User: The target is a DUF302 domain-containing protein from Lactobacillaceae. How does this nanobody sit on it?

Target: MEHVIVNSNIDTVEKKVVDFIHGKGFKVFDNIDQKAEASNVGLEIPETRLIIFGNPKVGTLLMQENDDITFELPIKVLLIAKDEQTELIYRNPYDFPGNDQLKDRGKKIIEKMHHMYQEMIEAAK

Starting nanobody: QLQLVESGGGLVQAGGSMRLSCAASRNSINYPMGWHRQAPGKQRELVAKIAYDYKYYADSVKGRFTISRDNTKNTVYLQMNSLKVEDTAVYYCAAMNEFLEESYWGQGTQVTVSS

This is the structural model for those sequences.
Amino acid sequence: MEHVIVNSNIDTVEKKVVDFIHGKGFKVFDNIDQKAEASNVGLEIPETRLIIFGNPKVGTLLMQENDDITFELPIKVLLIAKDEQTELIYRNPYDFPGNDQLKDRGKKIIEKMHHMYQEMIEAAK
Amino acid sequence: QLQLVESGGGLVQAGGSMRLSCAASRNSINYPMGWHRQAPGKQRELVAKIAYDYKYYADSVKGRFTISRDNTKNTVYLQMNSLKVEDTAVYYCAAMNEFLEESYWGQGTQVTVSS
């Protein structure tokens, strides 16, 4: 798991991350507010948001090549508030189970997903 | 494989309106679709983009331009209101998926805004 701290509050980082995802032509499938879920059962955590996103065509092409990668899709990023900062957590696409089973197209998609996460971190700063 | 044909360009007075259309040769819902423009002596720039529920506009056109998509006609529109002389350019429709290294462009349509 990759962990990165950015020097902005979680609301600012979330907006930047969602705008970045949309700008890449990916859709946000869900944005889960884990603090709200915890509060509903009388428990407390920091602001914690799980953003689930992808492109159906890109994802399907990977799913056609390997079943273990299908479990990693859609891809995600986790945001956790750390005082006035935000931690971003994601799985490095090169660490997905089944990568060694991919053909050339699937390997290229994994490389581009890895670069996209690097650009997302920069956009969030 | 995907063909894009722009239409609707022409001459318009400043303050006027114009709608551009981009017809795709087949279903294009899985492609981010965009309008780019290239003014004389300038580099081509992204003006508006639509991908699923997401719309993007360049700051220079926010509030004046609206992008929309009609999936039943495989057509993307750019409604341009409150046109300025600075909006004069060739407008290109594009469909892109960088993860698949796919890029399709139309031939362009001229928009000329006269004072």
């Amino acid at each position: 798991m990759e962990h990165v701290i950015v020097n902005s509050n979680i609301d600012t980082v979330e907006k930047k991350v969602v705008d970045f995802i949309h700008g890449k032509g990916f859709k946000v499938f869900d944005n889960i507010d884990q603090k709200a879920e915890a509060s509903n059962v009388g428990l407390e955590i920091p602001e914690t948001r799980l953003i689930i996103f992808g492109n159906p065509k890109v994802g399907t092409l990977l799913m056609q090549e390997n079943d273990d990668i299908t479990f990693e899709l859609p891809i995600k990023v986790l945001l956790i508030a750390k005082d006035e900062q935000t931690e971003l957590i994601y799985r490095n696409p090169y660490d997905f189970p089944g990568n060694d089973q991919l053909k050339d197209r699937g390997k290229k998609i994994i490389e581009k997903m890895h670069h996209m996460y690097q650009e997302m971190i920069e956009a969030a700063k | 494989q995907l063909q894009l044909v722009e239409s609707g360009g022409g001459l318009v007075q400043a303050g006027g309106s114009m709608r551009l259309s981009c017809a795709a040769s087949r279903n294009s819902i899985n492609y981010p679709m965009g309008w780019h423009r290239q003014a004389p002596g300038k580099q081509r720039e992204l003006v508006a983009k639509i991908a699923y529920d997401y719309k993007y506009y360049a700051d220079s056109v926010k509030g004046r331009f609206t992008i929309s998509r009609d999936n039943t006609k495989n057509t993307v529109y750019l409604q341009m209101n409150s046109l300025k002389v600075e909006d004069t350019a060739v407008y290109y429709c594009a469909a892109m998926n960088e993860f698949l290294e796919e890029s399709y462009w139309g031939q362009g349509t001229q928009v000329t805004v006269s004072s």

Reply: With each chain numbered sequentially, CDR3 residues Phe99 and Leu100 cover a hydrophobic target patch including Phe26, Val58, Leu61 and Met113. The nanobody's Glu98, Glu101 and Glu102 pair with surrounding target lysines, while CDR1 and CDR2 meet the target stretch from His22 to Lys27. The structures, and each mutation's effect on binding, are computed rather than measured.

User: Nanobody Pro32 rests against target Gly25. What does Pro32→Ser do?

Reply: Predicted binding is about the same, so proline stays. Serine only grazes Gly25, suggesting that proline's contact contributes little.

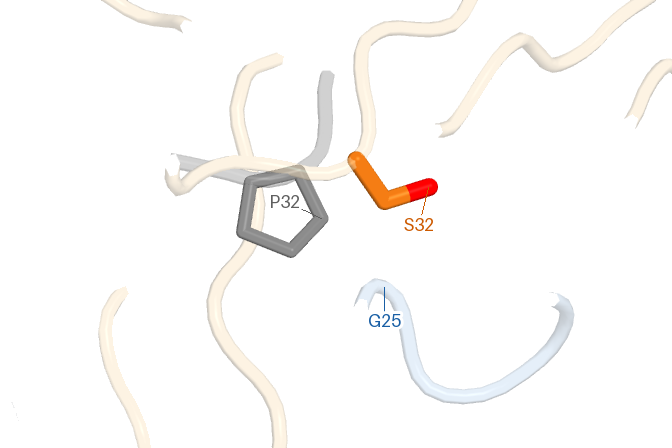
Pro32→Ser beside target Gly25, with the old side chain gray, the new one orange and the target blue. These views use one predicted model apiece and draw its polar contacts as dashes; a bond that most other predictions lack is treated as absent in the text.

User: And Pro32→Ile/Ala51→Ser? Ala51 hardly reaches target His22 and Gly25.

Reply: The modelled interface improves greatly, and this mutant becomes the parent sequence. Ile32 lies against target Lys24 and Gly25, while Ser51 and nanobody Asn30 hydrogen-bond to the target backbone at His22 and Lys57, respectively. Both packing and polar contacts may contribute.

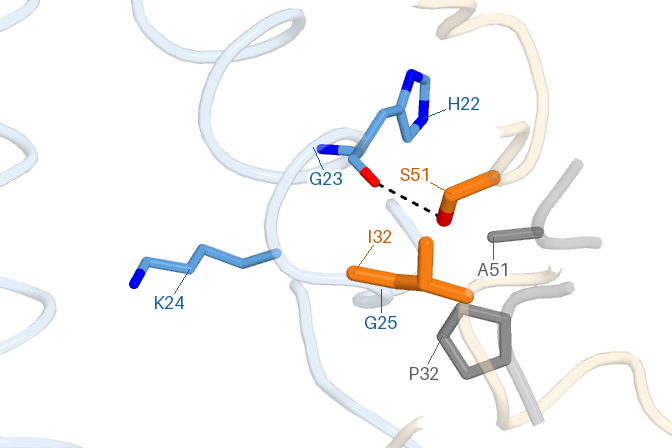
Pro32→Ile/Ala51→Ser with target His22 through Gly25.

User: What about Ser51→Arg/Asp53→Glu/Leu100→Gln/Glu102→Arg? Ser51 bonds to target His22, which Asp53 skims; Leu100 covers the patch, and Glu102 pairs with target Lys57.

Reply: This is expected to hurt badly, and no reliable pose emerges. Polar glutamine on a greasy surface and added positive charge near lysines are plausible causes.

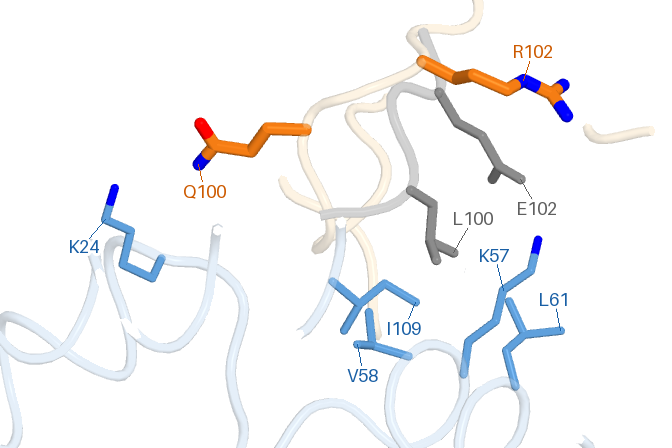
Leu100→Gln/Glu102→Arg overlaid on the earlier pose, near target Lys57, Val58, Leu61 and Ile109.

User: Tyr52 contacts target Phe26 and Lys27, and Asn97 brushes target Asn55 and Val58. How does Tyr52→Phe/Asn97→Leu fare?

Reply: The prediction hardly moves, and neither mutation is kept. Phe52 preserves the ring contacts and Leu97 meets Asn55, perhaps offsetting the loss of Ser51's hydrogen bond and Ile32's contact with target Lys24.

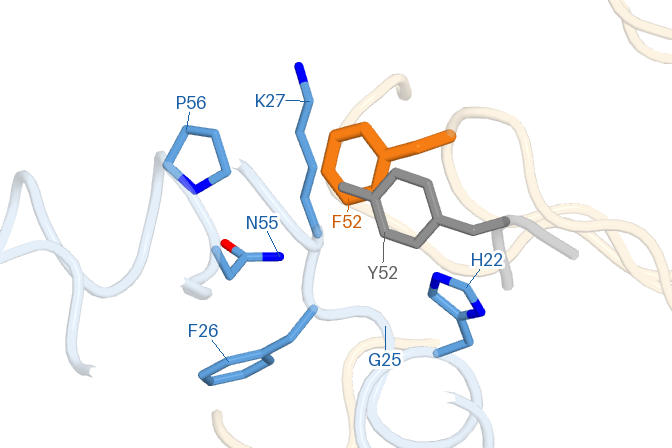
Tyr52→Phe beside target Phe26 and Lys27.

User: Phe99 sits among target Phe26, Val58, Lys112, Met113 and Met116. What happens with Phe99→Met?

Reply: Modelled binding holds steady, so the parent sequence stands. Methionine reaches all but Met116, suggesting that an aromatic ring is optional.

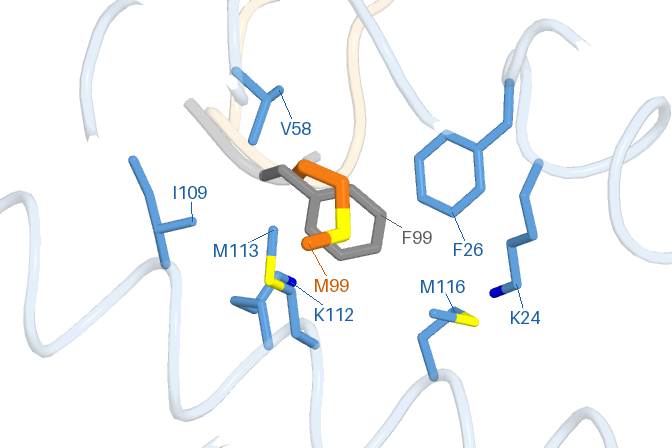
Phe99→Met among target Phe26, Val58, Met113 and Met116.

User: Consider Ser51→Gln/Asn97→Val/Glu101→Phe/Glu102→Leu. Ser51 bonds to target His22, Asn97 makes little contact, and the glutamates pair with target Lys108, Lys112 and Lys57.

Reply: The mutant is predicted to bind far more weakly, with no dependable placement. Removing the salt bridges is a likely cause, though the mutations cannot be separated.

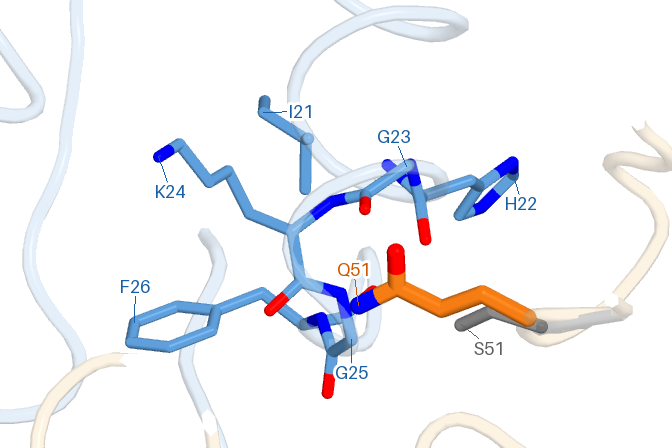
Ser51→Gln overlaid on the earlier pose, near target His22 and Gly25.

User: Tyr54 leans on target His22 and Gly23, near Ser51's hydrogen bond. What about Ser51→Ala/Tyr54→Trp?

Reply: No real change is expected, and the parent sequence stays. Trp54 covers the same residues, Ala51 loses the bond, and Phe99 gains target Lys24. The serine's bond therefore seems dispensable, at least alongside tryptophan.

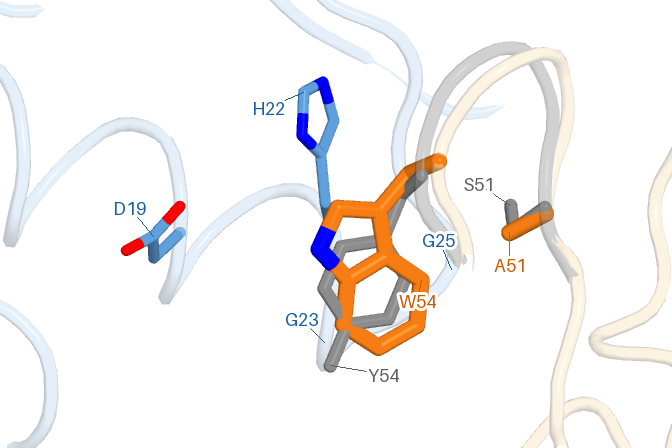
Ser51→Ala/Tyr54→Trp near target His22 and Gly23, with the old binder overlaid on the new pose.

User: Nanobody Tyr56 has no lasting target contact. And Tyr56→Asp?

Reply: It is predicted to be neutral and is not retained. Aspartate makes no lasting contact either, which probably explains this.

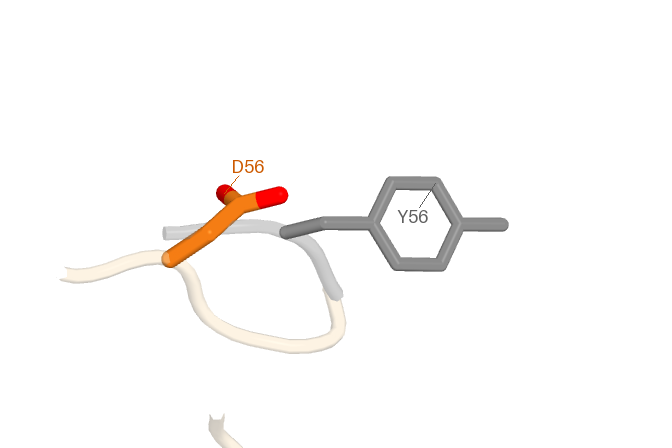
Tyr56→Asp, with no target residue close enough to draw.

User: How about Ser51→Gly/Tyr54→Gln/Glu98→Asp/Phe99→Met? Ser51 and Tyr54 engage target His22, Glu98 pairs with target Lys24, and Phe99 fills the patch.

Reply: The modelled interface deteriorates. Gly51 loses the hydrogen bond, Gln54 adds target Asp19, Asp98 switches to target Lys112, and Tyr52 leaves target Phe26. Met99 was neutral alone, so the other mutations or their combination seem responsible.

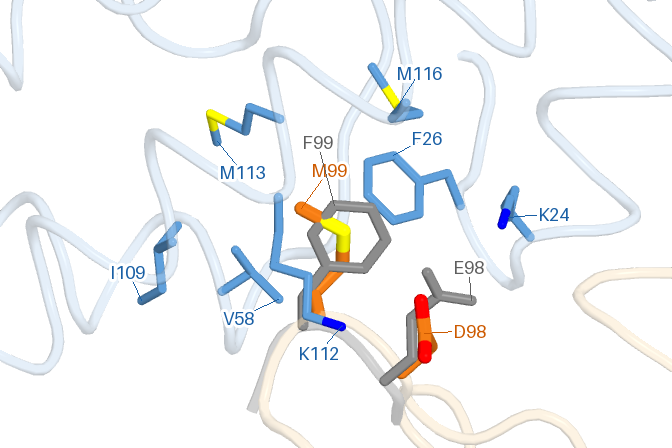
Glu98→Asp/Phe99→Met with target Lys24, Phe26 and Lys112.

User: Asn30 lies along target Asn55, Pro56 and Lys57, hydrogen-bonding to Asn55 and Lys57. What does Asn30→Gly do?

Reply: It is expected to help, and joins the parent sequence. Gly30 keeps only the backbone bond to Asn55. Nanobody Tyr31 trades its Lys57 hydrogen bond for packing, while Tyr54 leaves target Gly23 and replaces Ser51 in bonding to target His22. Glycine's flexibility may let the loop settle better.

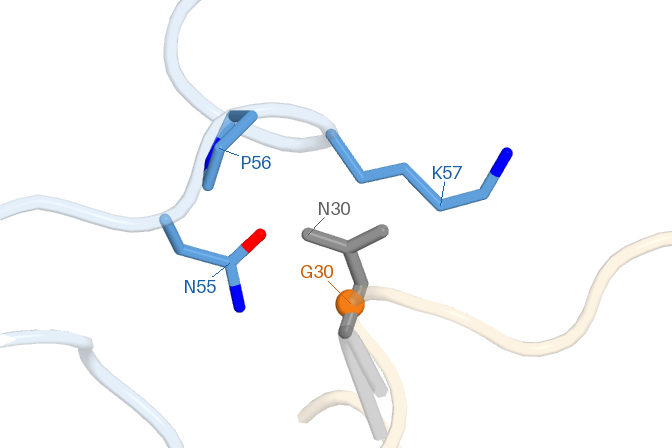
Asn30→Gly beside target Asn55, Pro56 and Lys57.

User: And Phe99→His/Glu101→Trp? Phe99 occupies the patch, and Glu101 bridges target Lys108 and Lys112.

Reply: Predicted binding weakens sharply. His99 bonds to the backbone of target Lys24 but loses Lys112, Met113 and Met116. Trp101 rests on target Lys108 and Ile109. Lost burial and charge pairing probably outweigh Glu98's new bridge to Lys112.

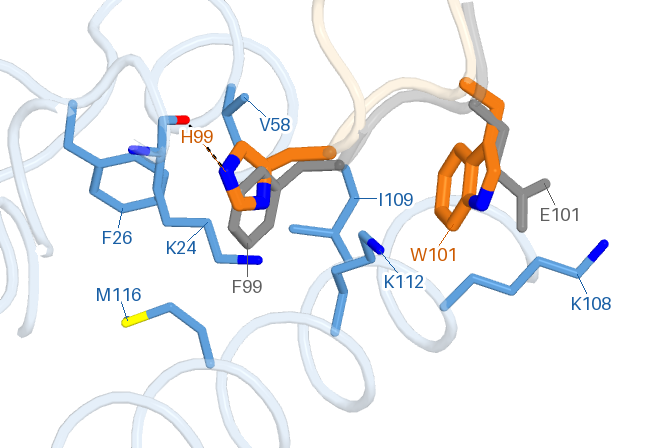
Phe99→His/Glu101→Trp among target Phe26, Val58, Lys108 and Lys112.

User: Gly30 bonds to target Asn55, and Glu98 pairs with target Lys24 near Glu119. What about Gly30→Arg/Glu98→Arg?

Reply: That is expected to hurt severely. No convincing pose forms, possibly because the target's lysines repel the arginines.

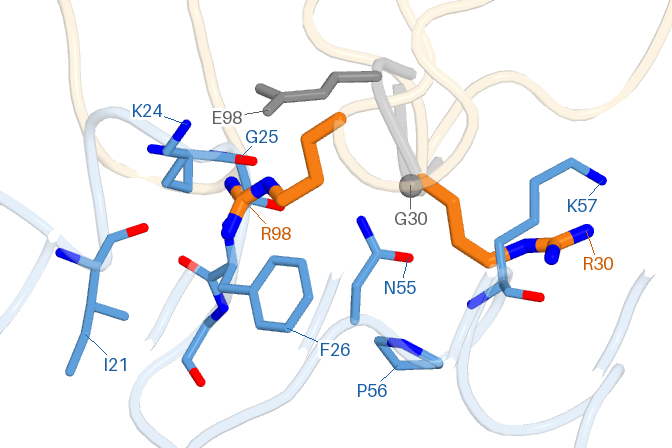
Gly30→Arg/Glu98→Arg overlaid on the earlier pose, near target Lys24, Asn55 and Lys57.

User: Asn97 still just brushes target Asn55 and Val58. How does Asn97→Arg fare?

Reply: It is predicted to bind much more weakly, without a trustworthy pose. A long, positive side chain probably fits poorly so near target Lys57.

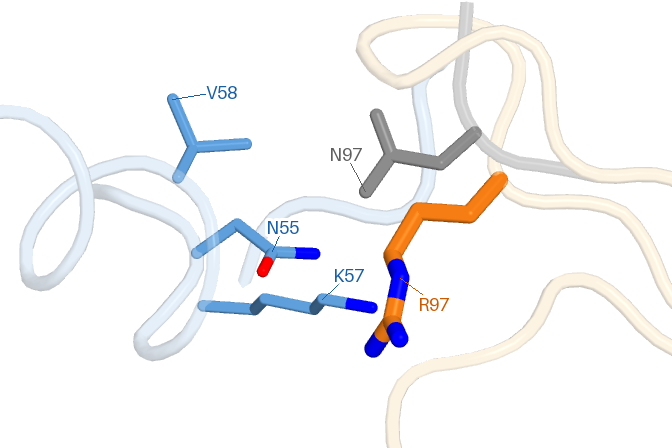
Asn97→Arg with target Asn55, Lys57 and Val58.

User: What of Ile29→Leu/Glu98→Tyr? Ile29 grazes target Lys57, and Glu98 bridges to target Lys24.

Reply: Here the modelled interface deteriorates. Leu29 remains peripheral, Tyr98 lies against target Lys112, and Phe99 loses Lys24. The missing salt bridge is the likeliest explanation.

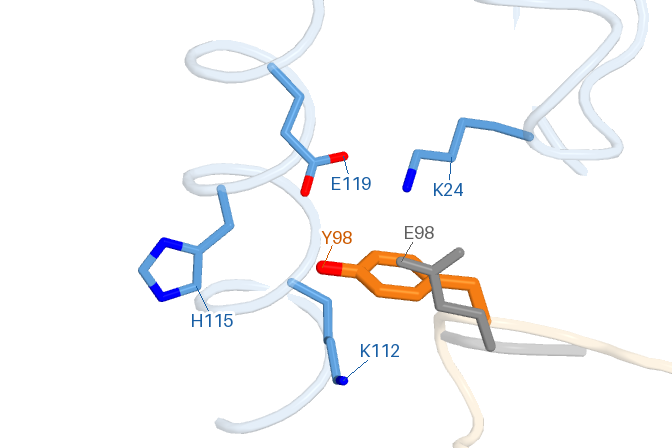
Glu98→Tyr among target Lys24, Lys112 and Glu119.

User: Ser51 now only skims target His22, Gly25 and Phe26, while Phe99 spans the patch. What does Ser51→Thr/Phe99→Leu do?

Reply: Weaker binding is predicted. Thr51 meets Gly25, Tyr54 loses its His22 bond, and Leu99 misses target Lys24, Met113 and Met116. Either mutation could be responsible.

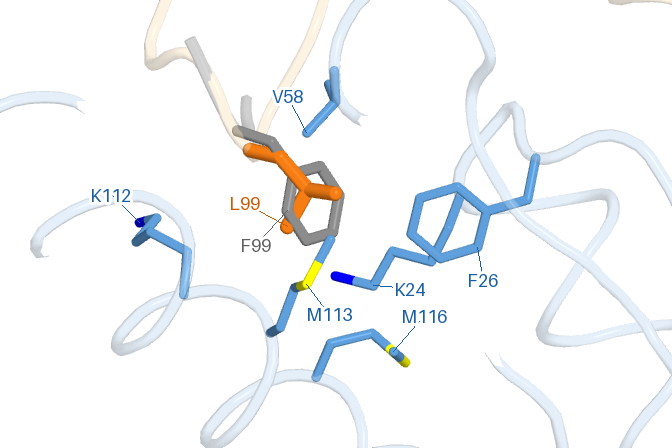
Phe99→Leu among target Phe26, Val58, Met113 and Met116.

User: And Ser51→Ala/Tyr52→Lys/Tyr54→Leu/Asn97→Lys? The tyrosines contact target Phe26, Lys27 and His22, whereas Ser51 and Asn97 touch little.

Reply: A large loss of binding is expected, and the placement is uncertain. Removing aromatic rings while adding lysines to face a positive surface may explain it.

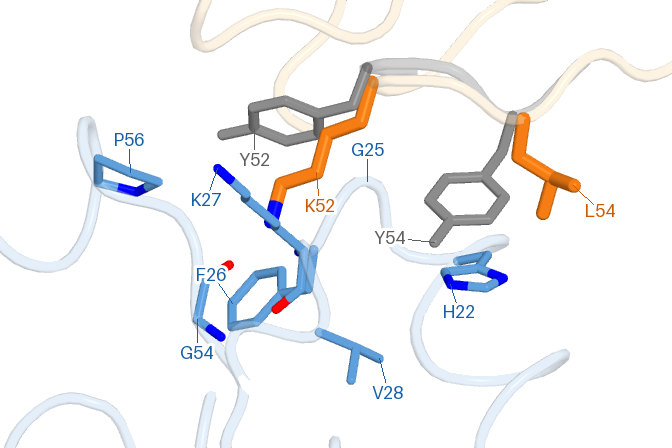
Tyr52→Lys/Tyr54→Leu overlaid on the earlier pose, near target His22, Phe26 and Lys27.

User: What about Ser51→Thr alone, where serine skims target Gly25 and its neighbours?

Reply: This mutation is expected to hurt. Threonine again presses on Gly25, and Tyr54 again loses its bond to target His22, so the added methyl may nudge CDR2. The earlier loss therefore cannot be pinned on Leu99.

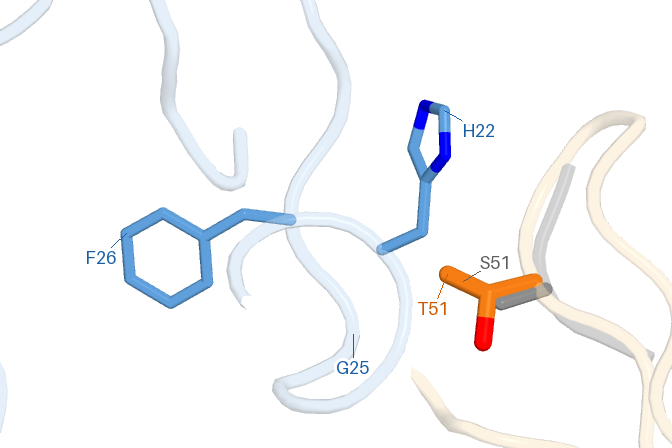
Ser51→Thr beside target His22, Gly25 and Phe26.

User: How does Ser28→Thr/Asn97→Leu/Phe99→Met/Glu101→Asp fare? Ser28 has no stable contact, Asn97 brushes target Asn55 and Val58, Phe99 fills the patch, and Glu101 bridges target Lys108 and Lys112.

Reply: The mutant is predicted to bind more tightly and becomes the parent sequence. Leu97 settles against target Lys57 and Val58, Met99 holds most of the patch, Asp101 pairs with Lys112, and Thr28 stays free. Glu98 gains a backbone bond to Lys112, while Tyr54 loses its hydrogen bond. Leucine's packing may contribute, but Leu97 and Met99 each appeared in neutral mutants, so no single mutation earns the credit.

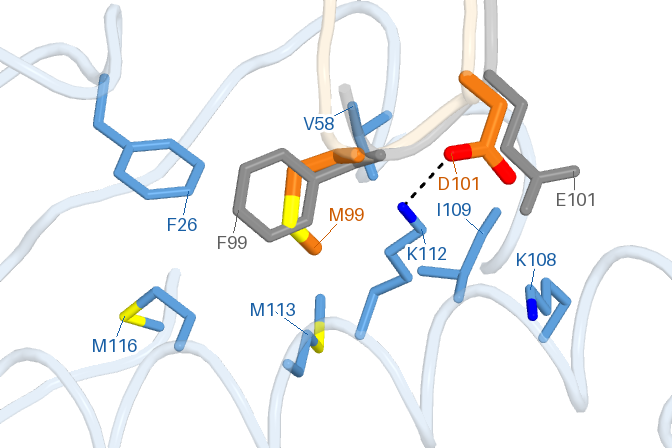
Phe99→Met/Glu101→Asp among target Phe26, Val58, Lys108 and Lys112.

User: Which design is best overall?

Reply: That last mutant, predicted to bind far more tightly than the start, with moderate confidence in its modelled interface. It carries Ser28→Thr/Asn30→Gly/Pro32→Ile/Ala51→Ser/Asn97→Leu/Phe99→Met/Glu101→Asp.

Final nanobody: QLQLVESGGGLVQAGGSMRLSCAASRNTIGYIMGWHRQAPGKQRELVAKISYDYKYYADSVKGRFTISRDNTKNTVYLQMNSLKVEDTAVYYCAAMLEMLDESYWGQGTQVTVSS

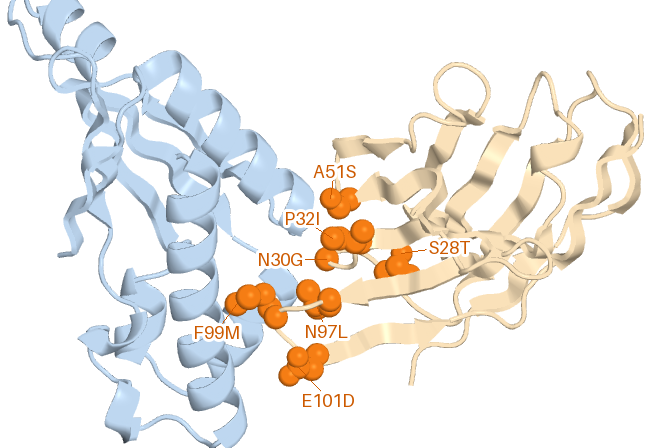
The final complex, with the target pale blue, the binder pale orange and side chains that differ from the start as orange spheres.

User: What does this target want from a binder?

Reply: The predictions favor a hydrophobic CDR3 edged with acids: Met or Phe at 99, Leu100 and possibly Leu97 over the target's Phe26, Val58 and Leu61 patch, with Glu98 facing target Lys24 and Asp or Glu at 101 facing target Lys112. Elsewhere on the nanobody, they favor flexible Gly30, hydrophobic Ile32, a small residue such as serine at 51, and aromatic rings at 52 and 54 against target Lys27 and His22. They disfavor added positive charge, especially at 97, and threonine at 51. Combined mutants also argue against removing the CDR3 acids or putting polar side chains at 99 and 100.